# Pairing an antibody with an exposed strand and a hydrophobic patch

An extended stretch of backbone beside a hydrophobic helix surface poses two chemical problems at once. Backbone amides and carbonyls need precisely aligned hydrogen-bond partners, while nonpolar side chains need a cover of matching shape. Such a site is found on this target, a GntR family transcriptional regulator from Microbacteriaceae, and the binder is an antibody Fv. All structures and binding outcomes here are computed predictions, with nothing measured experimentally.

Target sequence, possibly a single domain: MLIRLDYASSIGLAEQIAGAVRQSIRDGVLSAGEGLPAARALASVLGVNVHTVFRAYSLLRVAGVVEVRQGRGARVLPPPEELPKDVVDAIEALVRGAASRGVVRQQLIRYLEEMS

Starting design: VH: EVQLVESGGGLVQPGGSLRLSCAASGFTFSIGAMHWVRQAPGKGLEWVASINLGDGSTSYADSVKGRFTISADTSKNTAYLQMNSLRAEDTAVYYCARLSFSDYDGRGTVSAGGFGYWGQGTLVTVSS VL: DIQMTQSPSSLSASVGDRVTITCRASQSISYWLAWYQQKPGKAPKLLIYSATSLESGVPSRFSGSRSGTDFTLTISSLQPEDFATYYCQQLFGTPFTFGQGTKVEIK

Co-folded model of the target and the binder:
Amino acid sequence: MLIRLDYASSIGLAEQIAGAVRQSIRDGVLSAGEGLPAARALASVLGVNVHTVFRAYSLLRVAGVVEVRQGRGARVLPPPEELPKDVVDAIEALVRGAASRGVVRQQLIRYLEEMS
Amino acid sequence: EVQLVESGGGLVQPGGSLRLSCAASGFTFSIGAMHWVRQAPGKGLEWVASINLGDGSTSYADSVKGRFTISADTSKNTAYLQMNSLRAEDTAVYYCARLSFSDYDGRGTVSAGGFGYWGQGTLVTVSS
Amino acid sequence: DIQMTQSPSSLSASVGDRVTITCRASQSISYWLAWYQQKPGKAPKLLIYSATSLESGVPSRFSGSRSGTDFTLTISSLQPEDFATYYCQQLFGTPFTFGQGTKVEIK
């Protein structure tokens, strides 16, 4: 698992850490059932405030990507149930179209949350 | 050019004290963590201590806990290892190290996964 | 503590040989493993980070792989400058433990 932090980015460090975990899962580097380090160990390696790592793990937990284990960090959950192929295809087209227009994923997520 | 330079090693009697320095240059020192790693003569590498420059927290190997203190002065781009109550088994070359760092466009990027920068080491000999 | 068991302790090889060094973690550490090369009187040099990624400036004859808790450093064709001691290190949890080292010697 590779975590690259950009301290000059407008994207907060917690979001960057969470994004790196999601990318590692998408790439098949990090599999369901595998653990992430305890937050203090990861903070010690990265040299970030431990509360930044707590927020990153909380973002992943709320999104259903990991479960947080008592005193032991986080564990990757199985992927969600598959969506119908035509729905997946539509989502991929939306993401590509948004990227080409500079629309960030957080904006898309907010719009989806506001729909009926 | 990234450089880490250790100093402060020498000969000391058991029970004595030394303070090691790790002077850093060529990168944004206030980002990331600094680590101390030691190697006894003819032996392998042993992690000793880390300081998190992001929040000032520290961690130590059990073999040195309570005797060694890691610190940093970001205004001087320097990390320190204060070693007290020294024992013969503390005899080693002491290295400072940090994660690989990229400052390609001045943004201060840190890559997790390995210590890419090491100093040349400073020898500490604890002998009566 | 996470123990790193490295094997072999030493090996003898000729220039051009394929060399394989193994490191086993006492628990899952995912990909949080680094490989280092150390020559006598010198500091360690990072070869492989995150178990499989080649550090910048390191020759492509070096590679790393993972199978569960077993990690392998491979040198595809040993060169004269590769005679050194090799260490693995886990970065998953404190203490950030190293393997005992593997000395690669000329045959």
């Amino acid at each position: 698992m590779l975590i690259r932090l950009d301290y000059a980015s407008s994207i907060g460090l917690a979001e960057q850490i969470a994004g790196a975990v999601r990318q590692s899962i998408r790439d098949g580097v990090l599999s369901a059932g595998e653990g992430l380090p305890a937050a203090r160990a990861l903070a010690s390696v990265l040299g970030v405030n431990v509360h930044t790592v707590f927020r990153a793990y909380s973002l992943l937990r709320v999104a259903g990507v990991v479960e947080v284990r008592q005193g032991r960090g986080a564990r990757v959950l199985p992927p969600p149930e598959e969506l119908p192929k035509d729905v997946v295809d539509a989502i991929e087209a939306l993401v590509r179209g948004a990227a080409s227009r500079g629309v960030v994923r957080q904006q898309l997520i907010r719009y989806l949350e506001e729909m009926s | 050019e990234v450089q880490l330079v250790e100093s402060g090693g020498g000969l000391v009697q058991p029970g004595g004290s030394l303070r090691l320095s790790c002077a850093a240059s060529g990168f944004t020192f206030s980002i990331g963590a600094m680590h101390w790693v030691r190697q006894a003569p003819g032996k392998g590498l042993e992690w000793v201590a880390s300081i998190n420059l992001g929040d000032g927290s520290t961690s130590y190997a059990d073999s040195v806990k309570g005797r060694f203190t890691i610190s940093a002065d970001t205004s001087k781009n320097t990390a320190y290892l204060q070693m007290n109550s020294l024992r013969a088994e503390d005899t080693a070359v002491y290295y400072c190290a940090r994660l690989s760092f990229s400052d390609y466009d001045g943004r201060g990027t840190v890559s997790a996964g390995g210590f890419g920068y090491w100093g040349q080491g400073t020898l500490v000999t604890v002998s009566s | 503590d996470i123990q790193m068991t490295q094997s072999p302790s030493s090996l003898s090889a000729s220039v051009g040989d394929r060399v394989t060094i193994t490191c086993r973690a006492s628990q899952s550490i995912s990909y949080w493993l680094a490989w280092y090369q150390q020559k006598p009187g010198k500091a360690p040099k990072l070869l492989i980070y995150s178990a499989t990624s080649l550090e910048s400036g390191v020759p492509s004859r070096f590679s790393g792989s993972r199978s569960g808790t077993d990690f392998t450093l491979t040198i595809s064709s040993l060169q004269p400058e590769d005679f050194a001691t090799y260490y693995c290190q886990q970065l998953f949890g404190t203490p950030f433990t190293f393997g005992q080292g593997t000395k690669v010697e000329i045959k």

Numbering runs sequentially along each chain rather than following an antibody convention. Each candidate is built from and compared with the incumbent, the best design so far.

## 1. Heavy-chain 32, light-chain 49 and 96

Heavy-chain G32→F with light-chain Y49→M/F96→G gives a poorer predicted binder. Light-chain Y49 rests against target L2 and hydrogen-bonds to R4, while light-chain F96 covers target V45. Neither replacement holds a steady contact, and the new phenylalanine only grazes target G47. The lost aromatic contacts are a plausible cause.

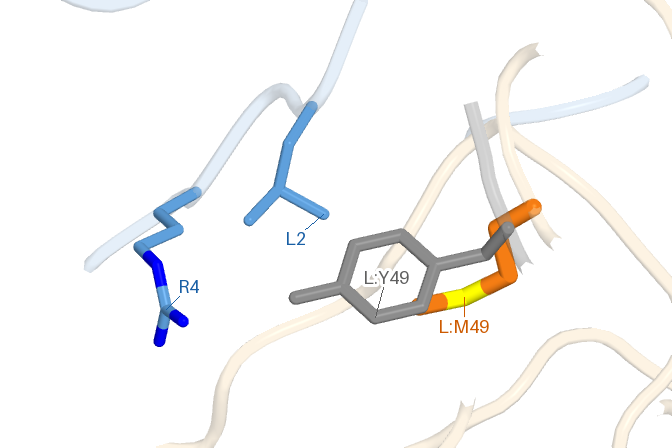
Light-chain Y49→M, with the old side chain gray, the new one orange, and target L2 and R4 blue. Only one of the repeated predictions is pictured each time, with dashes for its possible hydrogen bonds; the description keeps to bonds found in a majority of the models.

## 2. Heavy-chain 50 and 55, light-chain 96

Heavy-chain S50→H/D55→T with light-chain F96→V is predicted to bind far more weakly. In the incumbent, the serine brushes target S44, the aspartate meets N49 and hydrogen-bonds to the V50 backbone, and the phenylalanine covers V45. The candidate cannot be placed reliably on the target, so its contacts offer no explanation.

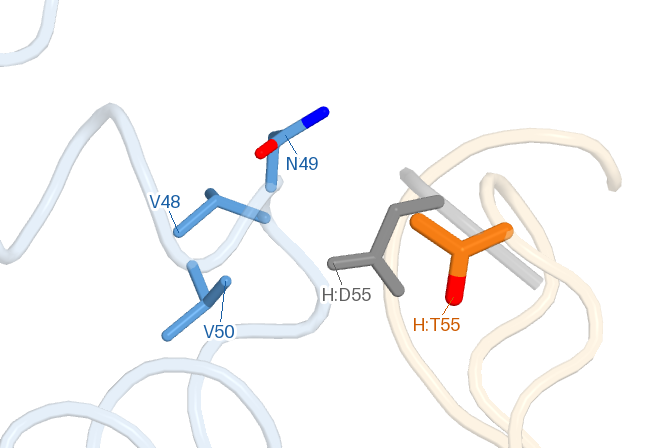
Heavy-chain D55→T with target V48, N49 and V50.

## 3. Light-chain 91

Light-chain L91→M leaves predicted binding about the same. The flexible methionine settles against target V45, which leucine only skims, but the closer contact brings no clear benefit. Leucine stays.

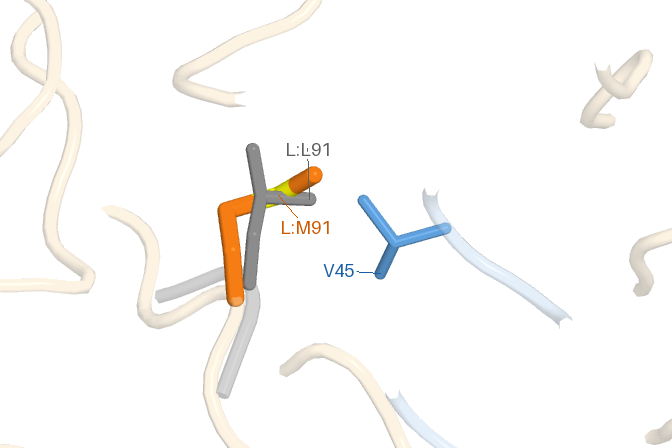
Light-chain L91→M beside target V45.

## 4. Heavy-chain 108

Heavy-chain G108→I makes a better predicted binder and becomes the incumbent. In this part of CDR-H3, glycine scarcely reaches target L5 and Y7. Isoleucine lies against target Y7 and pairs with it through a backbone hydrogen bond. Its branched side chain may both bury aromatic surface and favor an extended backbone.

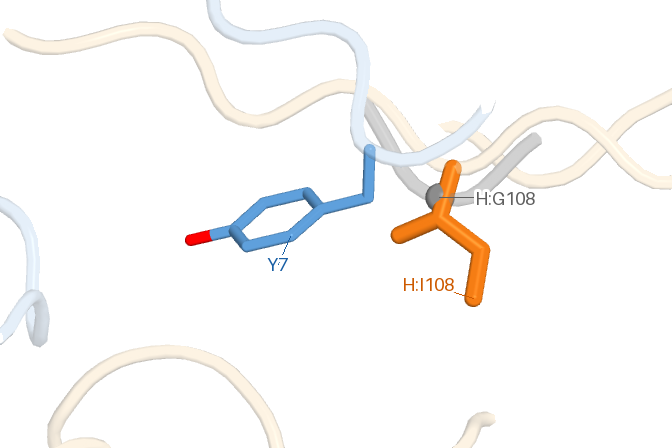
Heavy-chain G108→I beside target Y7.

## 5. Heavy-chain 31 and 112, light-chain 31

Heavy-chain I31→L/A112→I with light-chain Y31→W is a much poorer predicted binder. The leucine still meets target Y7, and the tryptophan reaches L30 as well as V29. However, CDR-H3 slips along the target strand: heavy-chain 112 hydrogen-bonds to target M1 instead of I3, and heavy-chain I108 to target L5 instead of Y7. This shift in register probably outweighs the added packing.

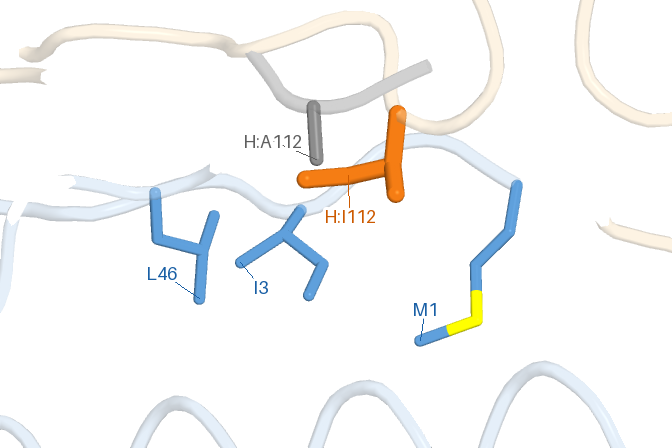
Heavy-chain A112→I with target M1, I3 and L46.

## 6. Heavy-chain 112

With heavy-chain A112→V alone, the Fv is predicted to bind more weakly. Valine touches target M1, I3 and L46 but lacks alanine's backbone hydrogen bond to I3. The backbone bonds to target L5 and Y7 also vanish, suggesting that even modest extra bulk pries the strands apart.

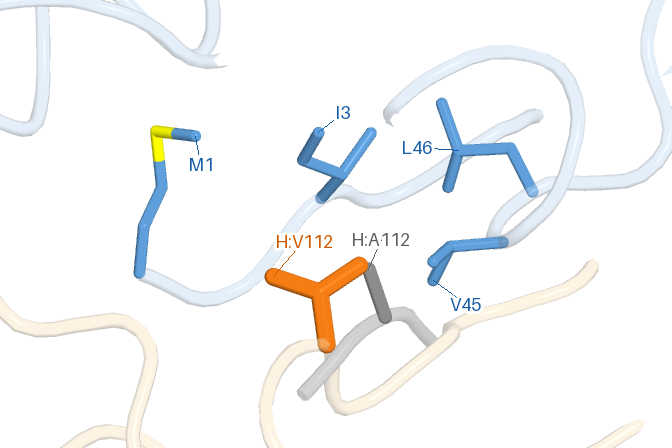
Heavy-chain A112→V with target M1, I3, V45 and L46.

## 7. Heavy-chain 106

Heavy-chain G106→R yields a poorer predicted binder. Both residues only graze target A8, while neighboring heavy-chain R107 moves its packing from target A8 to D6. The loop may need glycine's flexibility, but the contacts do not settle this.

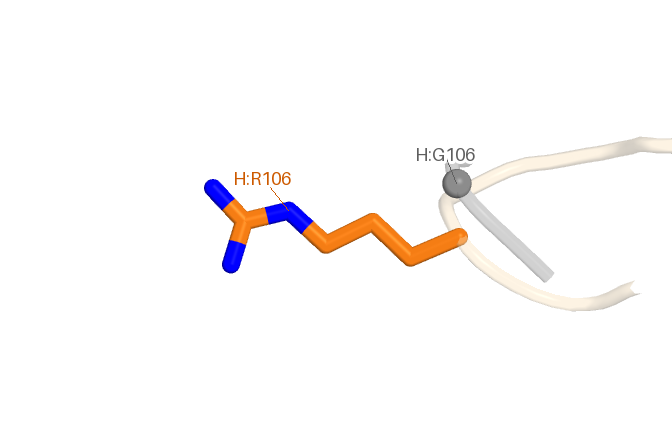
Heavy-chain G106→R, with no target residue near enough to draw.

## 8. Light-chain 28

Light-chain S28→K makes little difference to predicted binding and is not kept. Serine lies at the edge of target E34. Despite its complementary charge, lysine finds no lasting partner, and light-chain S50 loses its hydrogen bond to target M1.

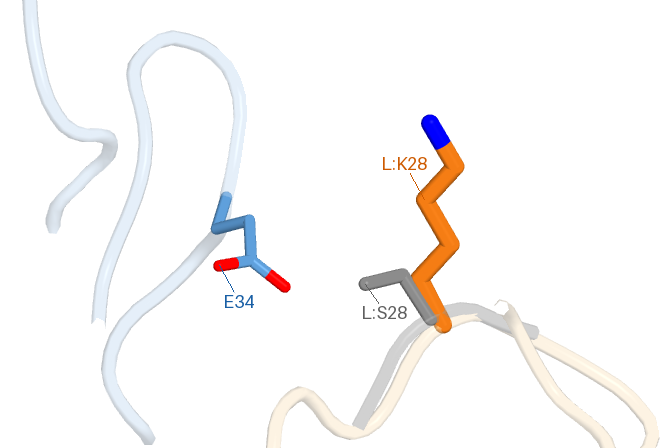
Light-chain S28→K near target E34.

## 9. Heavy-chain 112

The heavy-chain A112→L candidate is predicted to bind far more weakly. Leucine presses against target M1, I3 and L46, and the backbone partners of heavy-chain 108, 110 and 112 move from target Y7, L5 and I3 to L5, I3 and M1. One change thus suffices for the two-residue slip seen in candidate 5, probably because the original register has no room for a larger side chain here.

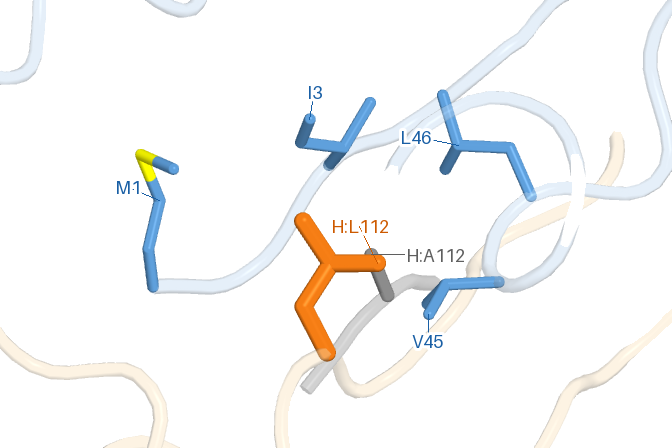
Heavy-chain A112→L with target M1, I3, V45 and L46.

## 10. Heavy-chain 112, light-chain 28 and 94

Combining heavy-chain A112→V with light-chain S28→R/T94→F produces a poorer predicted binder. The arginine makes no stable contact, while the phenylalanine gains packing against target A41 and S44. As in candidate 6, the backbone bonds to target I3, L5 and Y7 disappear, which could mask any benefit from the light chain.

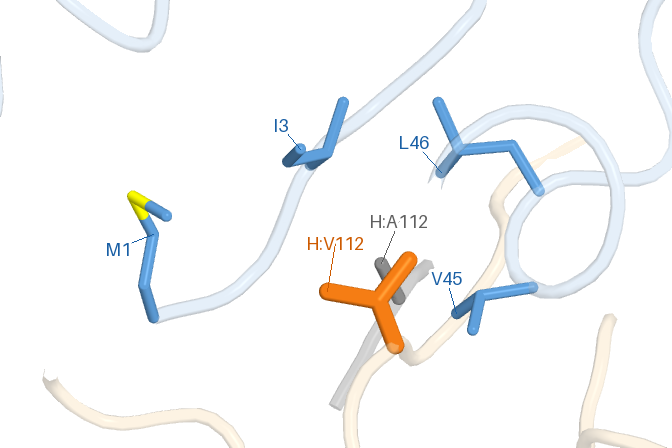
Heavy-chain A112→V among target M1, I3, V45 and L46.

## 11. Heavy-chain 111

With heavy-chain S111→Q, the design is predicted to bind more tightly, and the change is carried forward. The incumbent's serine only brushes target L2, I3 and R4. Glutamine's extra length apparently lets it lie against L2 while hydrogen-bonding to R4. Elsewhere, CDR-H2 gains a hydrogen bond to target S44 and loses those to A43 and V50.

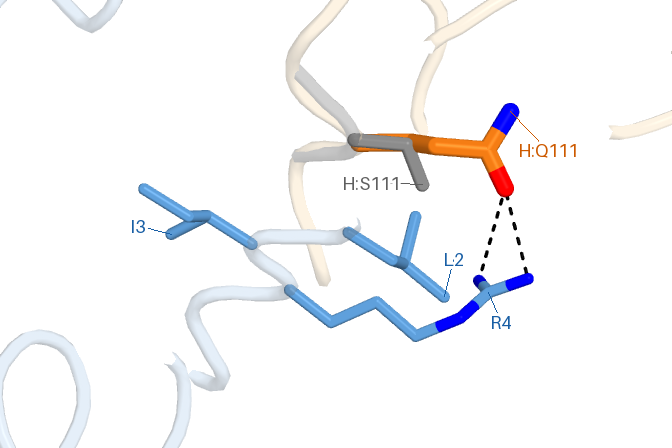
Heavy-chain S111→Q with target L2, I3 and R4.

## 12. Heavy-chain 52, light-chain 30 and 94

Heavy-chain N52→V with light-chain S30→P/T94→L is a better predicted binder and takes over as incumbent. Valine trades a hydrogen bond to the target V48 backbone for packing. Proline meets target L30 and E34, and leucine meets target R40 and A41, where their predecessors hardly reached. Filling these margins may help, although this candidate cannot separate the contributions.

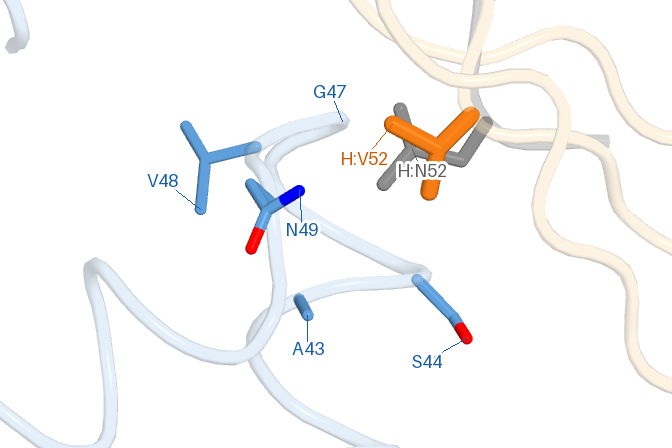
Heavy-chain N52→V with target G47, V48 and nearby residues.

## 13. Light-chain 32

Light-chain W32→Y results in a poorer predicted binder. Tryptophan spans target M1, I3, P37 and L42, whereas tyrosine retains only M1 and P37. The smaller ring seems unable to cover this broad hydrophobic patch.

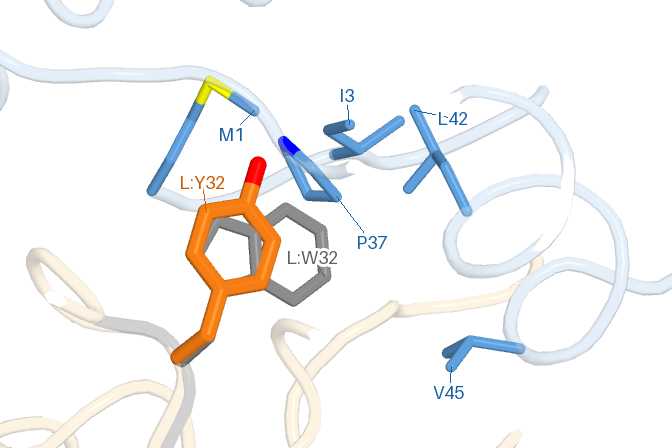
Light-chain W32→Y with target M1, I3, P37, L42 and V45.

## 14. Heavy-chain 52

The reversal heavy-chain V52→N is predicted to bind about equally well, so valine remains. Asparagine keeps the contacts with target G47 and V48 and restores the hydrogen bond to the V48 backbone. The gain in candidate 12 therefore probably comes from one or both light-chain changes.

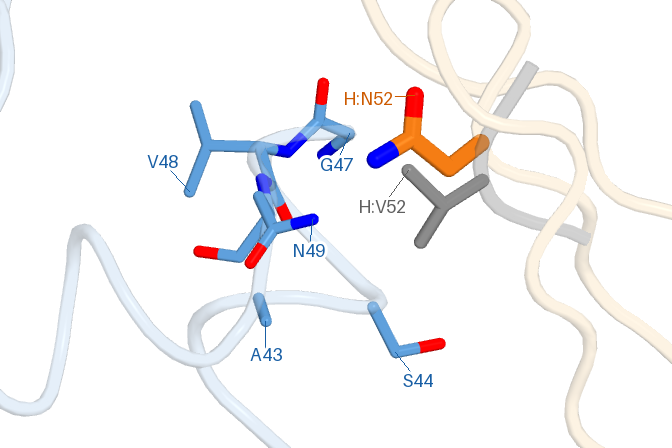
Heavy-chain V52→N with target G47, V48 and nearby residues.

## 15. Heavy-chain 110, light-chain 30 and 50

Heavy-chain V110→I with light-chain P30→N/S50→L is predicted to bind more weakly. Isoleucine preserves valine's contacts, asparagine exchanges packing against target E34 for a hydrogen bond to the G35 backbone, and leucine touches target I3 but gives up serine's bond to M1. Heavy-chain Q111 and light-chain W32 also lose their packing against target L2 and M1, respectively. A looser hold on the target's N-terminus may be responsible.

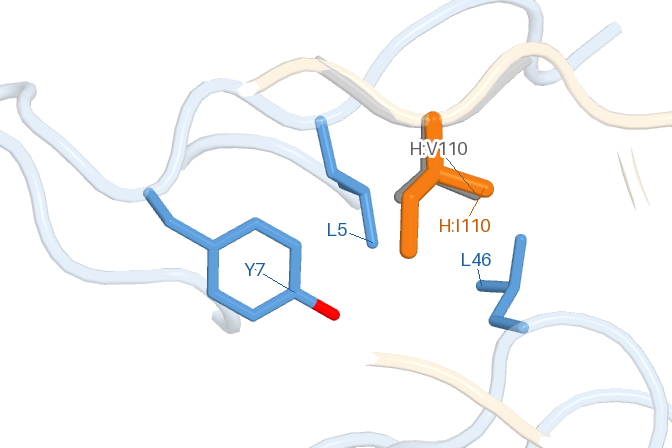
Heavy-chain V110→I with target L5, Y7 and L46.

## 16. Light-chain 31

Predicted binding is essentially unchanged by light-chain Y31→S, and the incumbent stands. Tyrosine leans on target V29, while serine only skims M1 and V29, suggesting that this aromatic contact is dispensable.

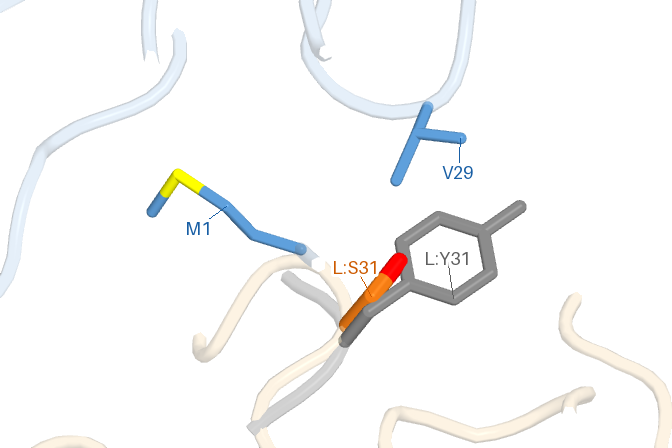
Light-chain Y31→S with target M1 and V29.

## 17. Heavy-chain 107 and 110, light-chain 93

Heavy-chain R107→V/V110→M with light-chain G93→M gives a poorer predicted binder. The new valine still touches target D6 but cannot form arginine's salt bridge. Heavy-chain M110 loses the backbone bond to target L5 and the packing against Y7, while light-chain 93 remains marginal to target A41. Either heavy-chain change could explain the decline.

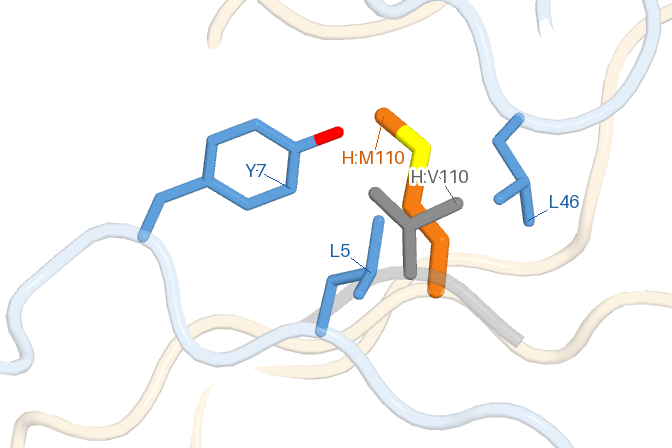
Heavy-chain V110→M with target L5, Y7 and L46.

## The resulting design

Candidate 12 is the best overall and a far better predicted binder than the start, with a confidently modelled interface. It carries heavy-chain N52→V/G108→I/S111→Q and light-chain S30→P/T94→L.

Final design: VH: EVQLVESGGGLVQPGGSLRLSCAASGFTFSIGAMHWVRQAPGKGLEWVASIVLGDGSTSYADSVKGRFTISADTSKNTAYLQMNSLRAEDTAVYYCARLSFSDYDGRITVQAGGFGYWGQGTLVTVSS VL: DIQMTQSPSSLSASVGDRVTITCRASQSIPYWLAWYQQKPGKAPKLLIYSATSLESGVPSRFSGSRSGTDFTLTISSLQPEDFATYYCQQLFGLPFTFGQGTKVEIK

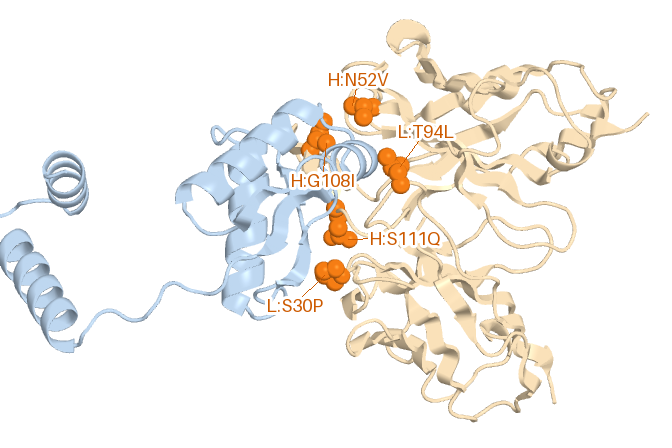
The whole final complex, with the target pale blue, the binder pale orange and side chains that differ from the start as orange spheres.

## What this target wants

Above all, the predictions favor a CDR-H3 paired in register with the target strand: heavy-chain I108, V110 and A112 opposite target Y7, L5 and I3. Along this heavy-chain stretch, they prefer a branched hydrophobic residue at 108, a longer polar one at 111 and a small one at 112. Heavy-chain R107 complements target D6, though its contribution is never isolated.

On the light chain, they favor the broad ring of W32 over the hydrophobic patch, and P30 with L94, as a pair, at the margins. Light-chain Y49, S50 and F96 look worth keeping, although the evidence comes only from combined changes. Heavy-chain 52 and light-chain 28, 31 and 91 each tolerate an alternative.

The predictions argue against enlarging heavy-chain A112, placing arginine at heavy-chain 106 or shrinking light-chain W32. In these models, extra side-chain packing does not make up for disrupted backbone pairing.